# A two-helix minibinder for a Bacteroidales ABC system middle component

The starting design is a 72-residue minibinder that lays two helices against the middle component of a three-component ABC system from Bacteroidales, or possibly one domain of it.

Target sequence: MIDKYINKLNVNPFWGGLIIQAFHAGYNNKECSLLLHYIILPMVLYGDVRNSLLLINKNTTLTNFVSQNRANLIELQQHIWILRNPTNQALIVLHNKKYIQLKEYVEVIKTIDYNNYNDDMRKYLRAATYLGLMLKKETLLDVFRILKIIP

Starting design: DDDKEETDRKADKILRKAEKKLMKLLRKVVKAADKDKDDDDKDIKKVWKLLEKMNELISKALEKLMKVLEDD

Folding the sequences together gives this model.
């Protein structure tokens, strides 16, 4: 209940940008679909999903993750809607810092390493990196197909 | 097989069209935000309008995608 209020009100665009940079590190591809960016903050900022991400390993597929965490993903679509503008603001910050360029895809210039951050931040940044590692194995279509079959 | 492949082609086309339109809008957003170093109200309102257009485009693209994928 309380995190509903907090998450609705304020995602600092610099913090959101850092989370996206951690995702880019795990995704590890110079070209990243713009559409993938809209699921990053929803999956990292909400604690139940974040905690599930922290438990994956290198062999976890998105299909396995969704099937094992179905209850925690029920509100994902709503969280995507709430966090669209924070995501856009984070992308603006990253562009202004020259950490990305906007070509046919989001071109990744600079990432971060979650090991360089304090304990409070590290959990979020590690979850974002793990999400990137998991999604790099999927096509863009499969990401949305798999996530959208969670009613 | 052919039906599944055609469904995937339709879905992919929807995603690529949406991504192109969204990228064009985001480029306009970053240009407007970069020029508004002086807190000009006109540029801030332009950024806000562009962000609203992006939200509508994403919502419409997802609706189309869901309809294509739920076709049984």
């Amino acid at each position: 209940m309380i995190d509903k209020y907090i998450n609705k009100l304020n995602v600092n665009p610099f913090w959101g940008g850092l989370i996206i940079q951690a995702f880019h590190a795990g995704y590890n591809n110079k070209e990243c679909s713009l559409l993938l960016h809209y699921i990053i903050l929803p999956m990292v900022l909400y604690g139940d999903v974040r905690n599930s991400l922290l438990l994956i390993n290198k062999n976890t597929t998105l299909t396995n993750f969704v099937s094992q965490n179905r209850a925690n993903l029920i509100e994902l679509q709503q969280h995507i809607w709430i966090l669209r503008n924070p995501t856009n603001q984070a992308l603006i910050v990253l562009h202004n810092k020259k950490y990305i360029q906007l070509k046919e895809y989001v071109e990744v210039i600079k990432t971060i390493d979650y090991n360089n951050y304090n304990d409070d931040m590290r959990k979020y940044l590690r979850a974002a990196t793990y999400l990137g590692l998991m999604l790099k194995k999927e096509t863009l279509l499969d990401v949305f197909r798999i996530l959208k079959i969670i009613p | 097989d052919d039906d599944k492949e055609e469904t995937d082609r339709k879905a992919d086309k929807i995603l690529r069209k949406a991504e192109k339109k969204l990228m064009k809008l985001l480029r306009k957003v970053v240009k407007a935000a970069d020029k508004d170093k002086d807190d000009d109200d006109k540029d801030i309102k332009k950024v806000w309008k562009l962000l609203e257009k992006m939200n509508e485009l994403i919502s419409k693209a997802l609706e189309k995608l869901m309809k294509v994928l739920e076709d049984d």

The first helix runs from target Leu141, past Leu34, to Ile92 and Leu102. The second spans target Asn88, Arg84 and Phe144. All structures and binding outcomes here come from computation, not measurement. Every mutation is in the binder, and each variant is built on the best design so far.

## 1. Positions 19 and 54

Carrying arginine in place of Glu19 and isoleucine in place of Met54, the binder is predicted to bind far more weakly than the starting design. No reliable complex emerges. Glu19 hydrogen-bonds to target Ser33 and the Leu34 backbone, probably as an acceptor, a role arginine cannot fill. Met54's contact with target Asn88 may also matter.

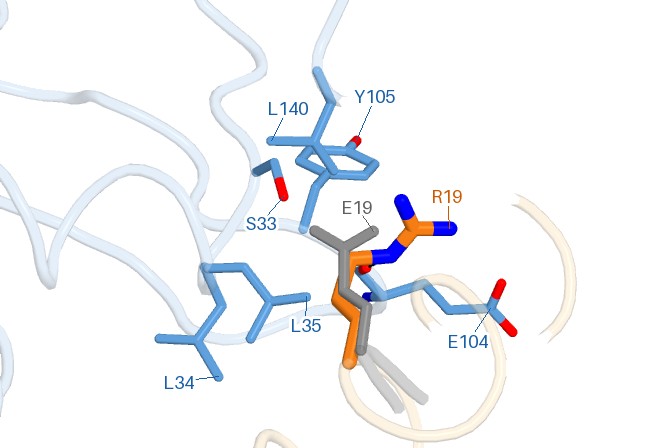
Arginine in place of Glu19 near target Ser33 and Leu34, with the old side chain gray, the new orange and target residues blue. These views use one predicted model apiece and draw its polar contacts as dashes; the description keeps to bonds found in a majority of the models.

## 2. Positions 26 and 58

The variant with tyrosine in place of Leu26 and valine in place of Ile58 is expected to associate much less readily, and its placement is uncertain. Leu26 rests against target Leu34 and Leu102, and Ile58 against target Tyr38 and Arg84. A large, polar-tipped ring may fit poorly between the target's leucines.

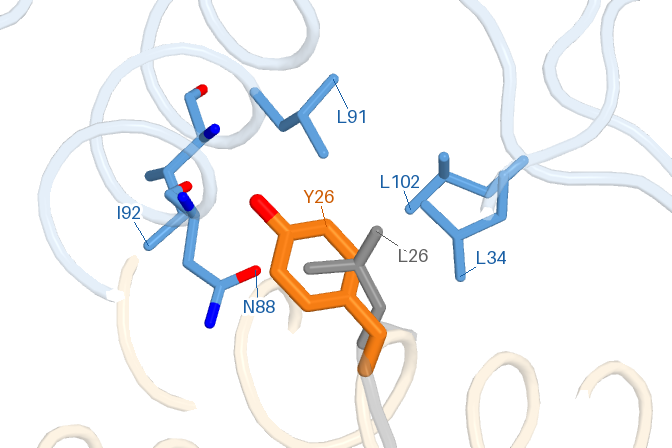
Tyrosine in place of Leu26 near target Leu34 and Leu102, with the variant laid onto the earlier pose.

## 3. Positions 30, 51 and 55

Together, alanine in place of Val30, aspartate in place of Leu51 and serine in place of Asn55 increase predicted affinity. Asp51 forms a salt bridge with target Arg84, suggesting that this polar patch suits an acid better than leucine. Ser55 hydrogen-bonds to the same arginine, while Ala30 retains target Ile92 and His95 but loses Leu102. This becomes the best design so far.

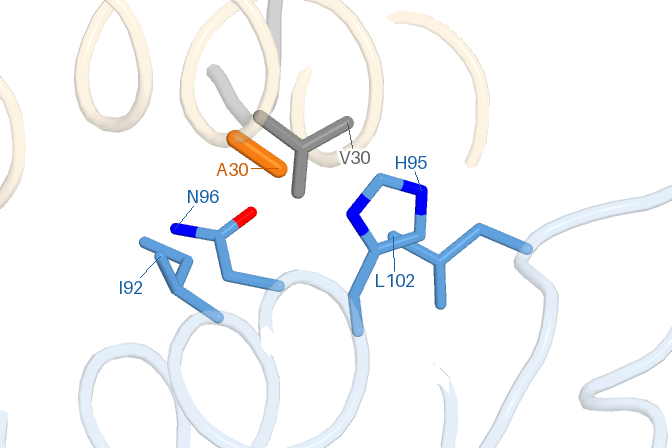
Alanine in place of Val30 beside target Ile92, His95 and Leu102.

## 4. Positions 26 and 27

With isoleucine in place of Leu26 and leucine in place of Arg27, computed affinity falls. Position 26 exchanges target Leu91 and Ile92 for Leu34, perhaps because isoleucine branches closer to the backbone. Leu27 reaches target His95 but cannot reproduce arginine's hydrogen bonds to the backbone of target Leu102 and Lys103. Neither mutation is kept.

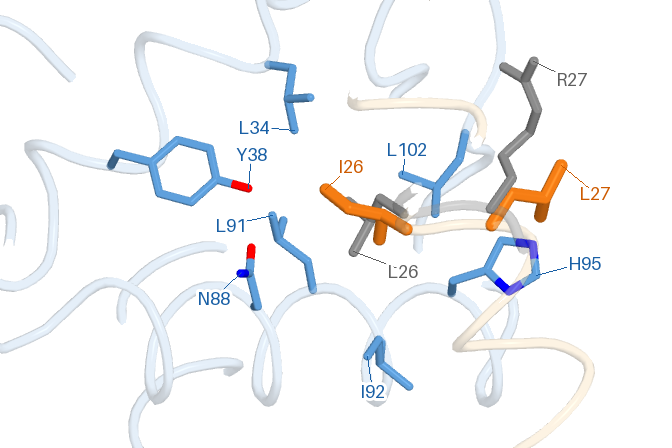
Isoleucine in place of Leu26 and leucine in place of Arg27 near target Ile92, His95 and Leu102.

## 5. Positions 19, 20 and 41

Substituting alanine in place of Glu19, asparagine in place of Lys20 and serine in place of Asp41 impairs modelled binding. Ala19 still touches target Leu35 but forfeits the hydrogen bonds to Ser33 and the Leu34 backbone, the likeliest cost. Asn20 only grazes target Glu104, and position 41 stays out of contact.

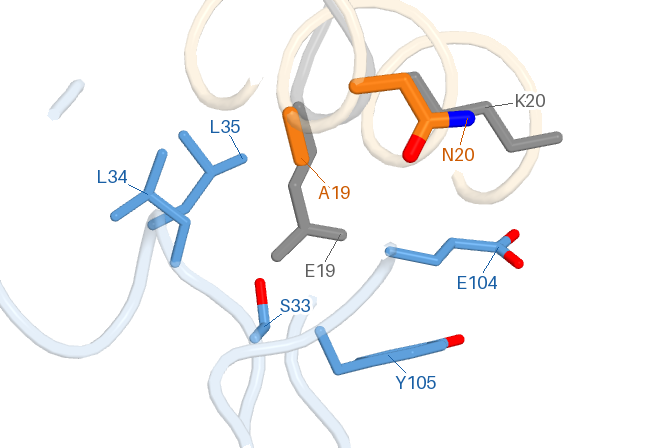
Alanine in place of Glu19 and asparagine in place of Lys20 near target Ser33 and Glu104.

## 6. Positions 48, 54 and 62

Against the best design so far, the variant with alanine in place of both Trp48 and Met54 and phenylalanine in place of Leu62 loses on predicted affinity. Truncation removes Met54's contacts with target Tyr38 and Arg84 and Trp48's light touch on Asn85. Phe62 meets target Ile150 as leucine did, so the alanines seem the likelier cause.

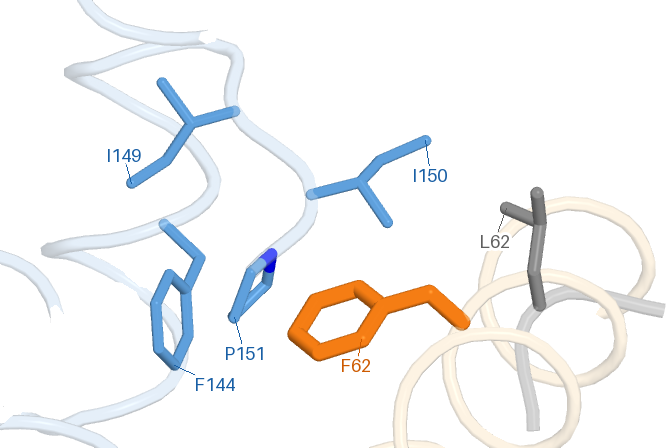
Phenylalanine in place of Leu62 near target Phe144 and Ile150.

## 7. Positions 16, 23, 26 and 44

Carrying isoleucine in place of Arg16, phenylalanine in place of Met23, valine in place of Leu26 and aspartate in place of Ile44, the binder is predicted to be much weaker. No dependable arrangement results. Flexible Met23 fits among target Leu34, Leu102, Tyr105 and Val106, where a rigid ring may clash, and valine may underfill the neighboring Leu26 site.

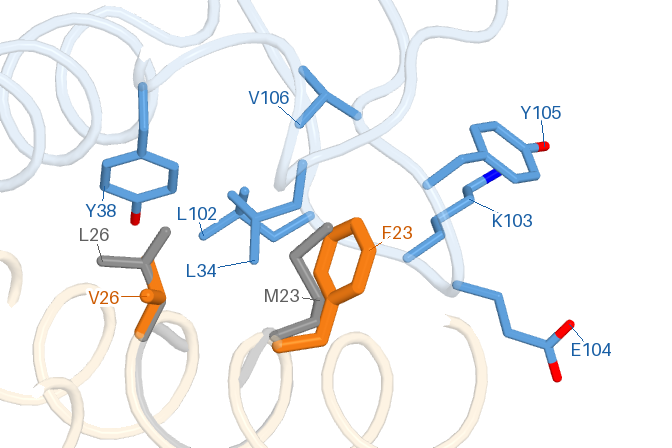
Phenylalanine in place of Met23 and valine in place of Leu26 near target Leu34, Leu102 and Tyr105.

## 8. Positions 22, 34 and 58

The variant with isoleucine in place of Leu22, alanine in place of Asp34 and valine in place of Ile58 is expected to associate more readily. Ile22 firms up a marginal hydrophobic contact with target Leu34, and Val58 adds target Ile150 alongside Pro151. Binder position 34 still only brushes target Asn96. All three carry forward, and valine's acceptance here points to tyrosine as the problem in variant 2.

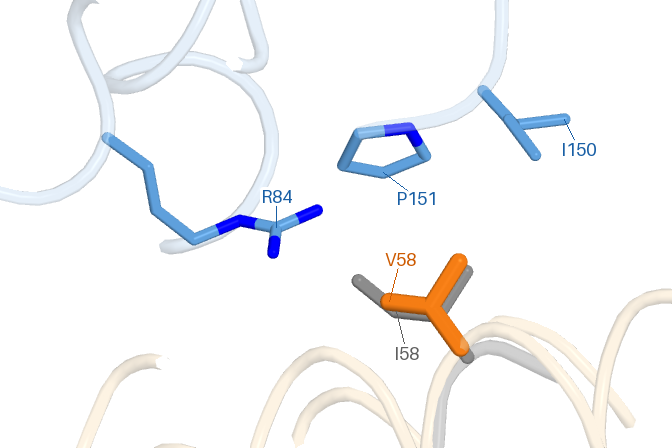
Valine in place of Ile58 near target Arg84, Ile150 and Pro151.

## 9. Positions 19, 59, 62 and 69

Aspartate in place of Glu19, threonine in place of Ser59 and phenylalanine in place of both Leu62 and Leu69 jointly increase computed affinity. The shorter acid loses target Ser33 but keeps the backbone hydrogen bonds to Leu34 and Leu35. Phe62 stays on target Ile150, Phe69 skims Leu141 and Arg145, and Thr59 makes no lasting contact. These small differences do not clearly explain the gain. All four mutations are kept.

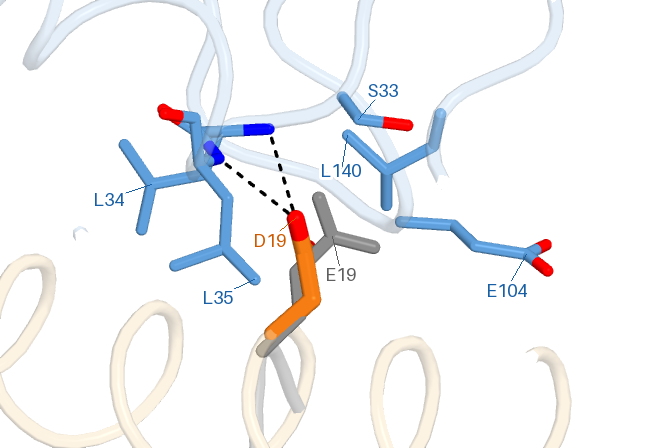
Aspartate in place of Glu19 beside target Ser33, Leu34 and Leu35.

## 10. Positions 15 and 66

With valine in place of Leu15 and alanine in place of Met66, predicted affinity rises. Val15 keeps target Phe144 but releases Leu140 and Leu141, while Ala66 lightly touches target Ile149 and Ile150. The binder shifts, gaining hydrogen bonds from Asp19 to target Ser33 and from Asp51 to target Asn85. Smaller side chains may allow this reseating, and both are retained.

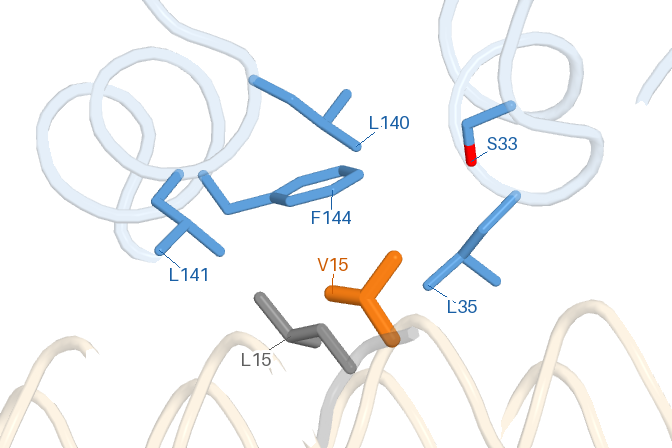
Valine in place of Leu15 near target Leu140, Leu141 and Phe144.

## 11. Positions 15 and 61

Introducing glycine in place of Val15 and aspartate in place of Ala61 severely impairs modelled binding, leaving no credible complex. Glycine removes the side chain that meets target Phe144 and may loosen the first helix. Aspartate puts a charge where Ala61 touches hydrophobic target Leu35. Either could account for the loss.

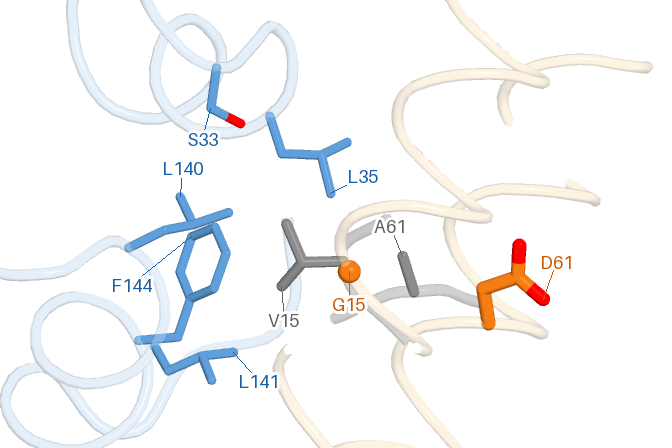
Glycine in place of Val15 and aspartate in place of Ala61 near target Leu35 and Phe144.

## 12. Positions 8, 66 and 69

The variant with serine in place of Asp8, lysine in place of Ala66 and methionine in place of Phe69 loses on predicted affinity. Serine gives up the salt bridge to target Arg145, and methionine only grazes that arginine, whereas Phe69 lay against both it and target Phe144. Lys66 finds no steady partner. The binder shifts, possibly because this end is less firmly held.

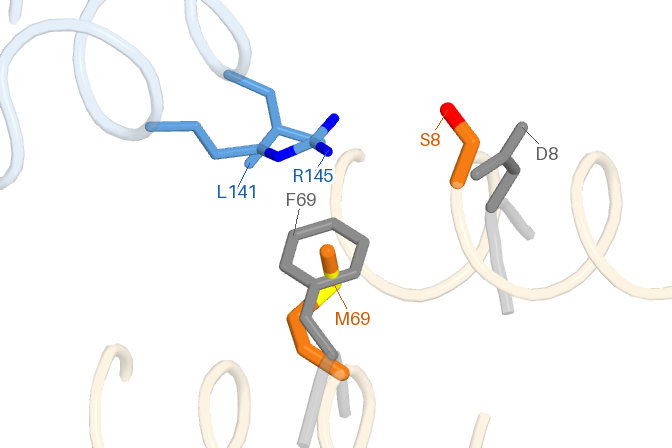
Methionine in place of Phe69 and serine in place of Asp8 near target Leu141 and Arg145, with the old binder laid onto the new pose.

## 13. Positions 30, 32 and 62

Carrying threonine in place of Ala30, methionine in place of Ala32 and isoleucine in place of Phe62, the binder is predicted to be far weaker. Its position is unresolved. By this stage Phe62 occupies a hydrophobic pocket formed by target Leu35, Tyr38, Ile39, Ile80, Phe144 and Ile149, which isoleucine probably underfills. Enlarging the alanines near target His95 and Met1 may also contribute.

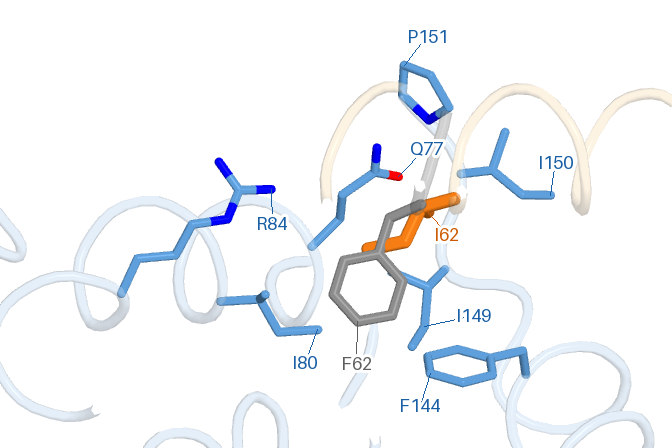
Isoleucine in place of Phe62 near target Ile80, Phe144 and Ile149.

## 14. Positions 5, 33, 43 and 56

The variant with lysine in place of Glu5, threonine in place of Ala33, alanine in place of Asp43 and aspartate in place of Glu56 is expected to associate more readily. Thr33 extends alanine's contact with target Ile2 to Met1 and Tyr5, a plausible source of the gain. Ala43 loosens its touch on target Met1, Asp56 remains marginal at target Arg84, and Lys5 makes no contact. This becomes the best design so far.

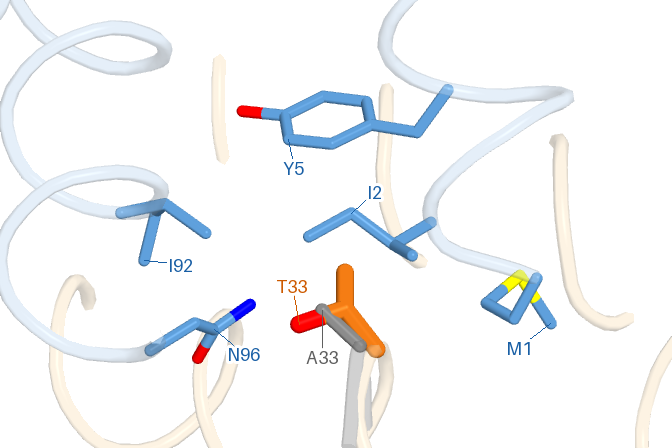
Threonine in place of Ala33 beside target Met1, Ile2 and Tyr5.

## 15. Positions 12, 23 and 27

Leucine in place of both Asp12 and Arg27, with alanine in place of Met23, decreases computed affinity. Alanine scarcely reaches the hydrophobic surface that Met23 covers, from target Leu34 to Val106, which is probably the main cost. Leu27 again loses arginine's backbone hydrogen bonds, while Leu12 preserves the contact with target Leu141.

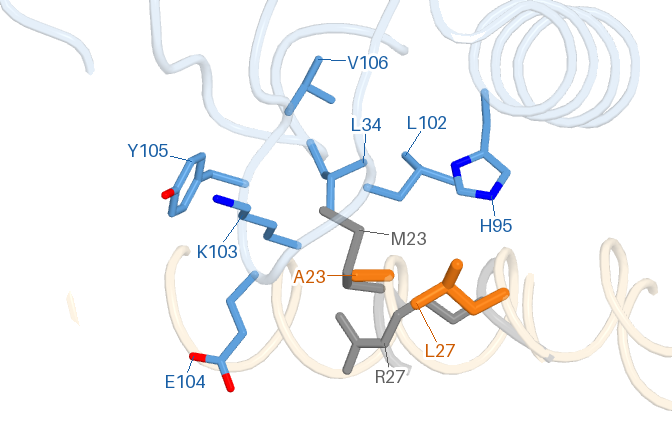
Alanine in place of Met23 and leucine in place of Arg27 near target Leu34, Leu102 and Tyr105.

## 16. Positions 27, 29 and 72

With leucine in place of Arg27, alanine in place of Val29 and glutamate in place of Asp72, predicted affinity holds about steady. Leu27 trades hydrogen bonds for contact with target His95, and Ala29 loses target Tyr5 and most of its contact with Ile92. A new salt bridge from Glu72 to target Arg145 may compensate. The mutations are not adopted.

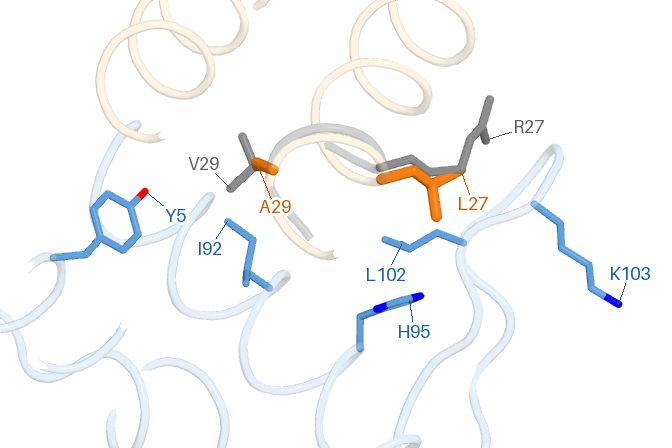
Leucine in place of Arg27 and alanine in place of Val29 near target Tyr5, Ile92 and His95.

## 17. Positions 9, 12 and 72

Introducing glutamine in place of Arg9, leucine in place of Asp12 and glutamate in place of Asp72 leaves modelled binding essentially unaltered. Position 9 stays off the interface, and position 12 still meets target Leu141. Glu72 again pairs with target Arg145, but a salt bridge from the flexible chain end may be worth little. None is kept.

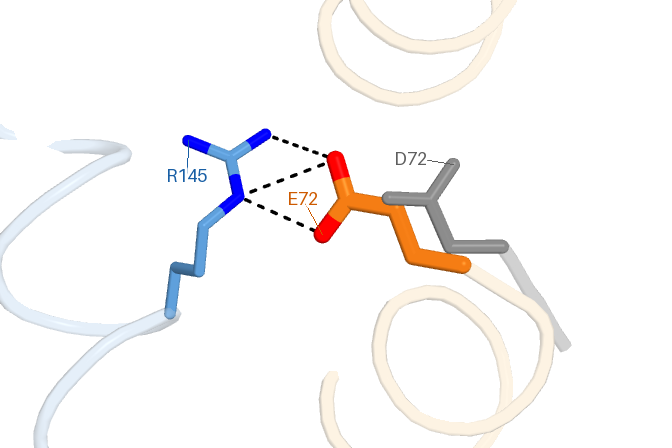
Glutamate in place of Asp72 beside target Arg145.

## 18. Positions 4, 29, 62 and 65

The variant with arginine in place of Lys4, leucine in place of Val29, methionine in place of Phe62 and tyrosine in place of Leu65 loses heavily on predicted affinity. No trustworthy complex is obtained. Methionine may fill the Phe62 pocket poorly, while tyrosine could crowd target Phe144, and leucine target Tyr5 and Ile92. Arginine preserves a like charge near target Arg145.

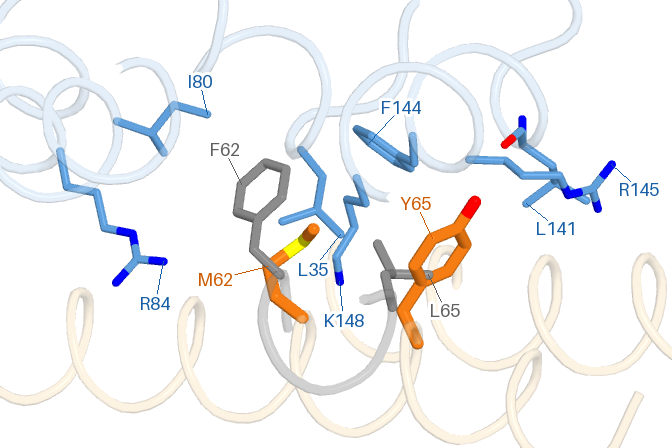
Methionine in place of Phe62 and tyrosine in place of Leu65 near target Leu35, Ile80 and Phe144.

## 19. Positions 19, 30, 33 and 62

Carrying glutamate in place of Asp19, isoleucine in place of Ala30, glycine in place of Thr33 and methionine in place of Phe62, the binder is predicted to be much weaker. Glu19 keeps the hydrogen bonds, and Ile30 adds target Ile92 and Leu102. However, the binder shifts, Met62 leaves the pocket for target Ile150, and Gly33 loses the target's N-terminus. These losses probably dominate.

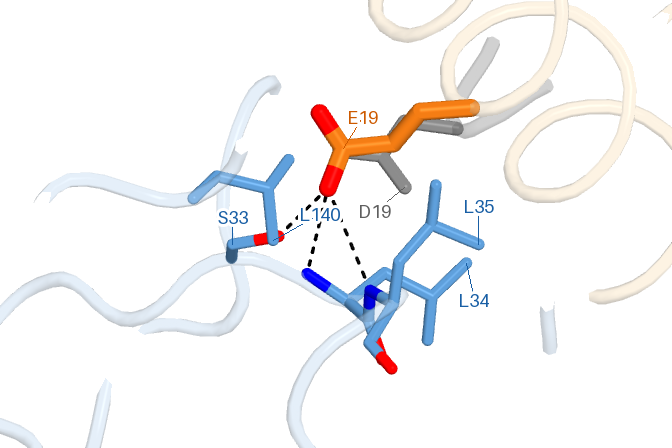
Glutamate in place of Asp19 beside target Ser33, Leu34 and Leu35.

## The best design and the target's preferences

Variant 14 is the overall best, combining the mutations of variants 3, 8, 9, 10 and 14. It has a confidently modelled interface and is predicted to bind far better than the starting design.

Final design: DDDKKETDRKADKIVRKADKKIMKLLRKVAKATAKDKDDDDKAIKKVWKLDEKMSDLVTKAFEKLAKVFEDD

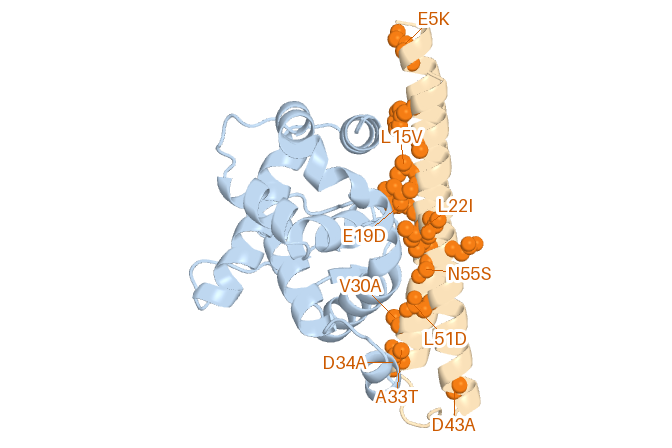
The final complex, with the target pale blue, the binder pale orange and side chains that differ from the start as orange spheres.

No mutation was tested alone, so individual preferences are inferences. On the binder's first helix, the predictions favor an acid at 19 to accept hydrogen bonds from target Ser33 and the Leu34 and Leu35 backbone. They also favor Met23 and Leu26 against target Leu34 and Leu102, a compact valine at 15 against Phe144, and threonine at 33 against the target's N-terminus.

On the second helix, they favor phenylalanine at 62 in the pocket by target Ile80 and Phe144, and another at 69 against Phe144 and Arg145. Polar Asp51 and Ser55 suit target Asn85 and Asn88, while Trp48 covers target Tyr5 and Leu9. Binder Asp8 supplies a salt bridge to target Arg145.

The predictions argue against removing the acid at 19, reshaping the side chains at 23 or 26, placing glycine at 15 or 33, adding charge at 61, or replacing the pocket-filling ring at 62.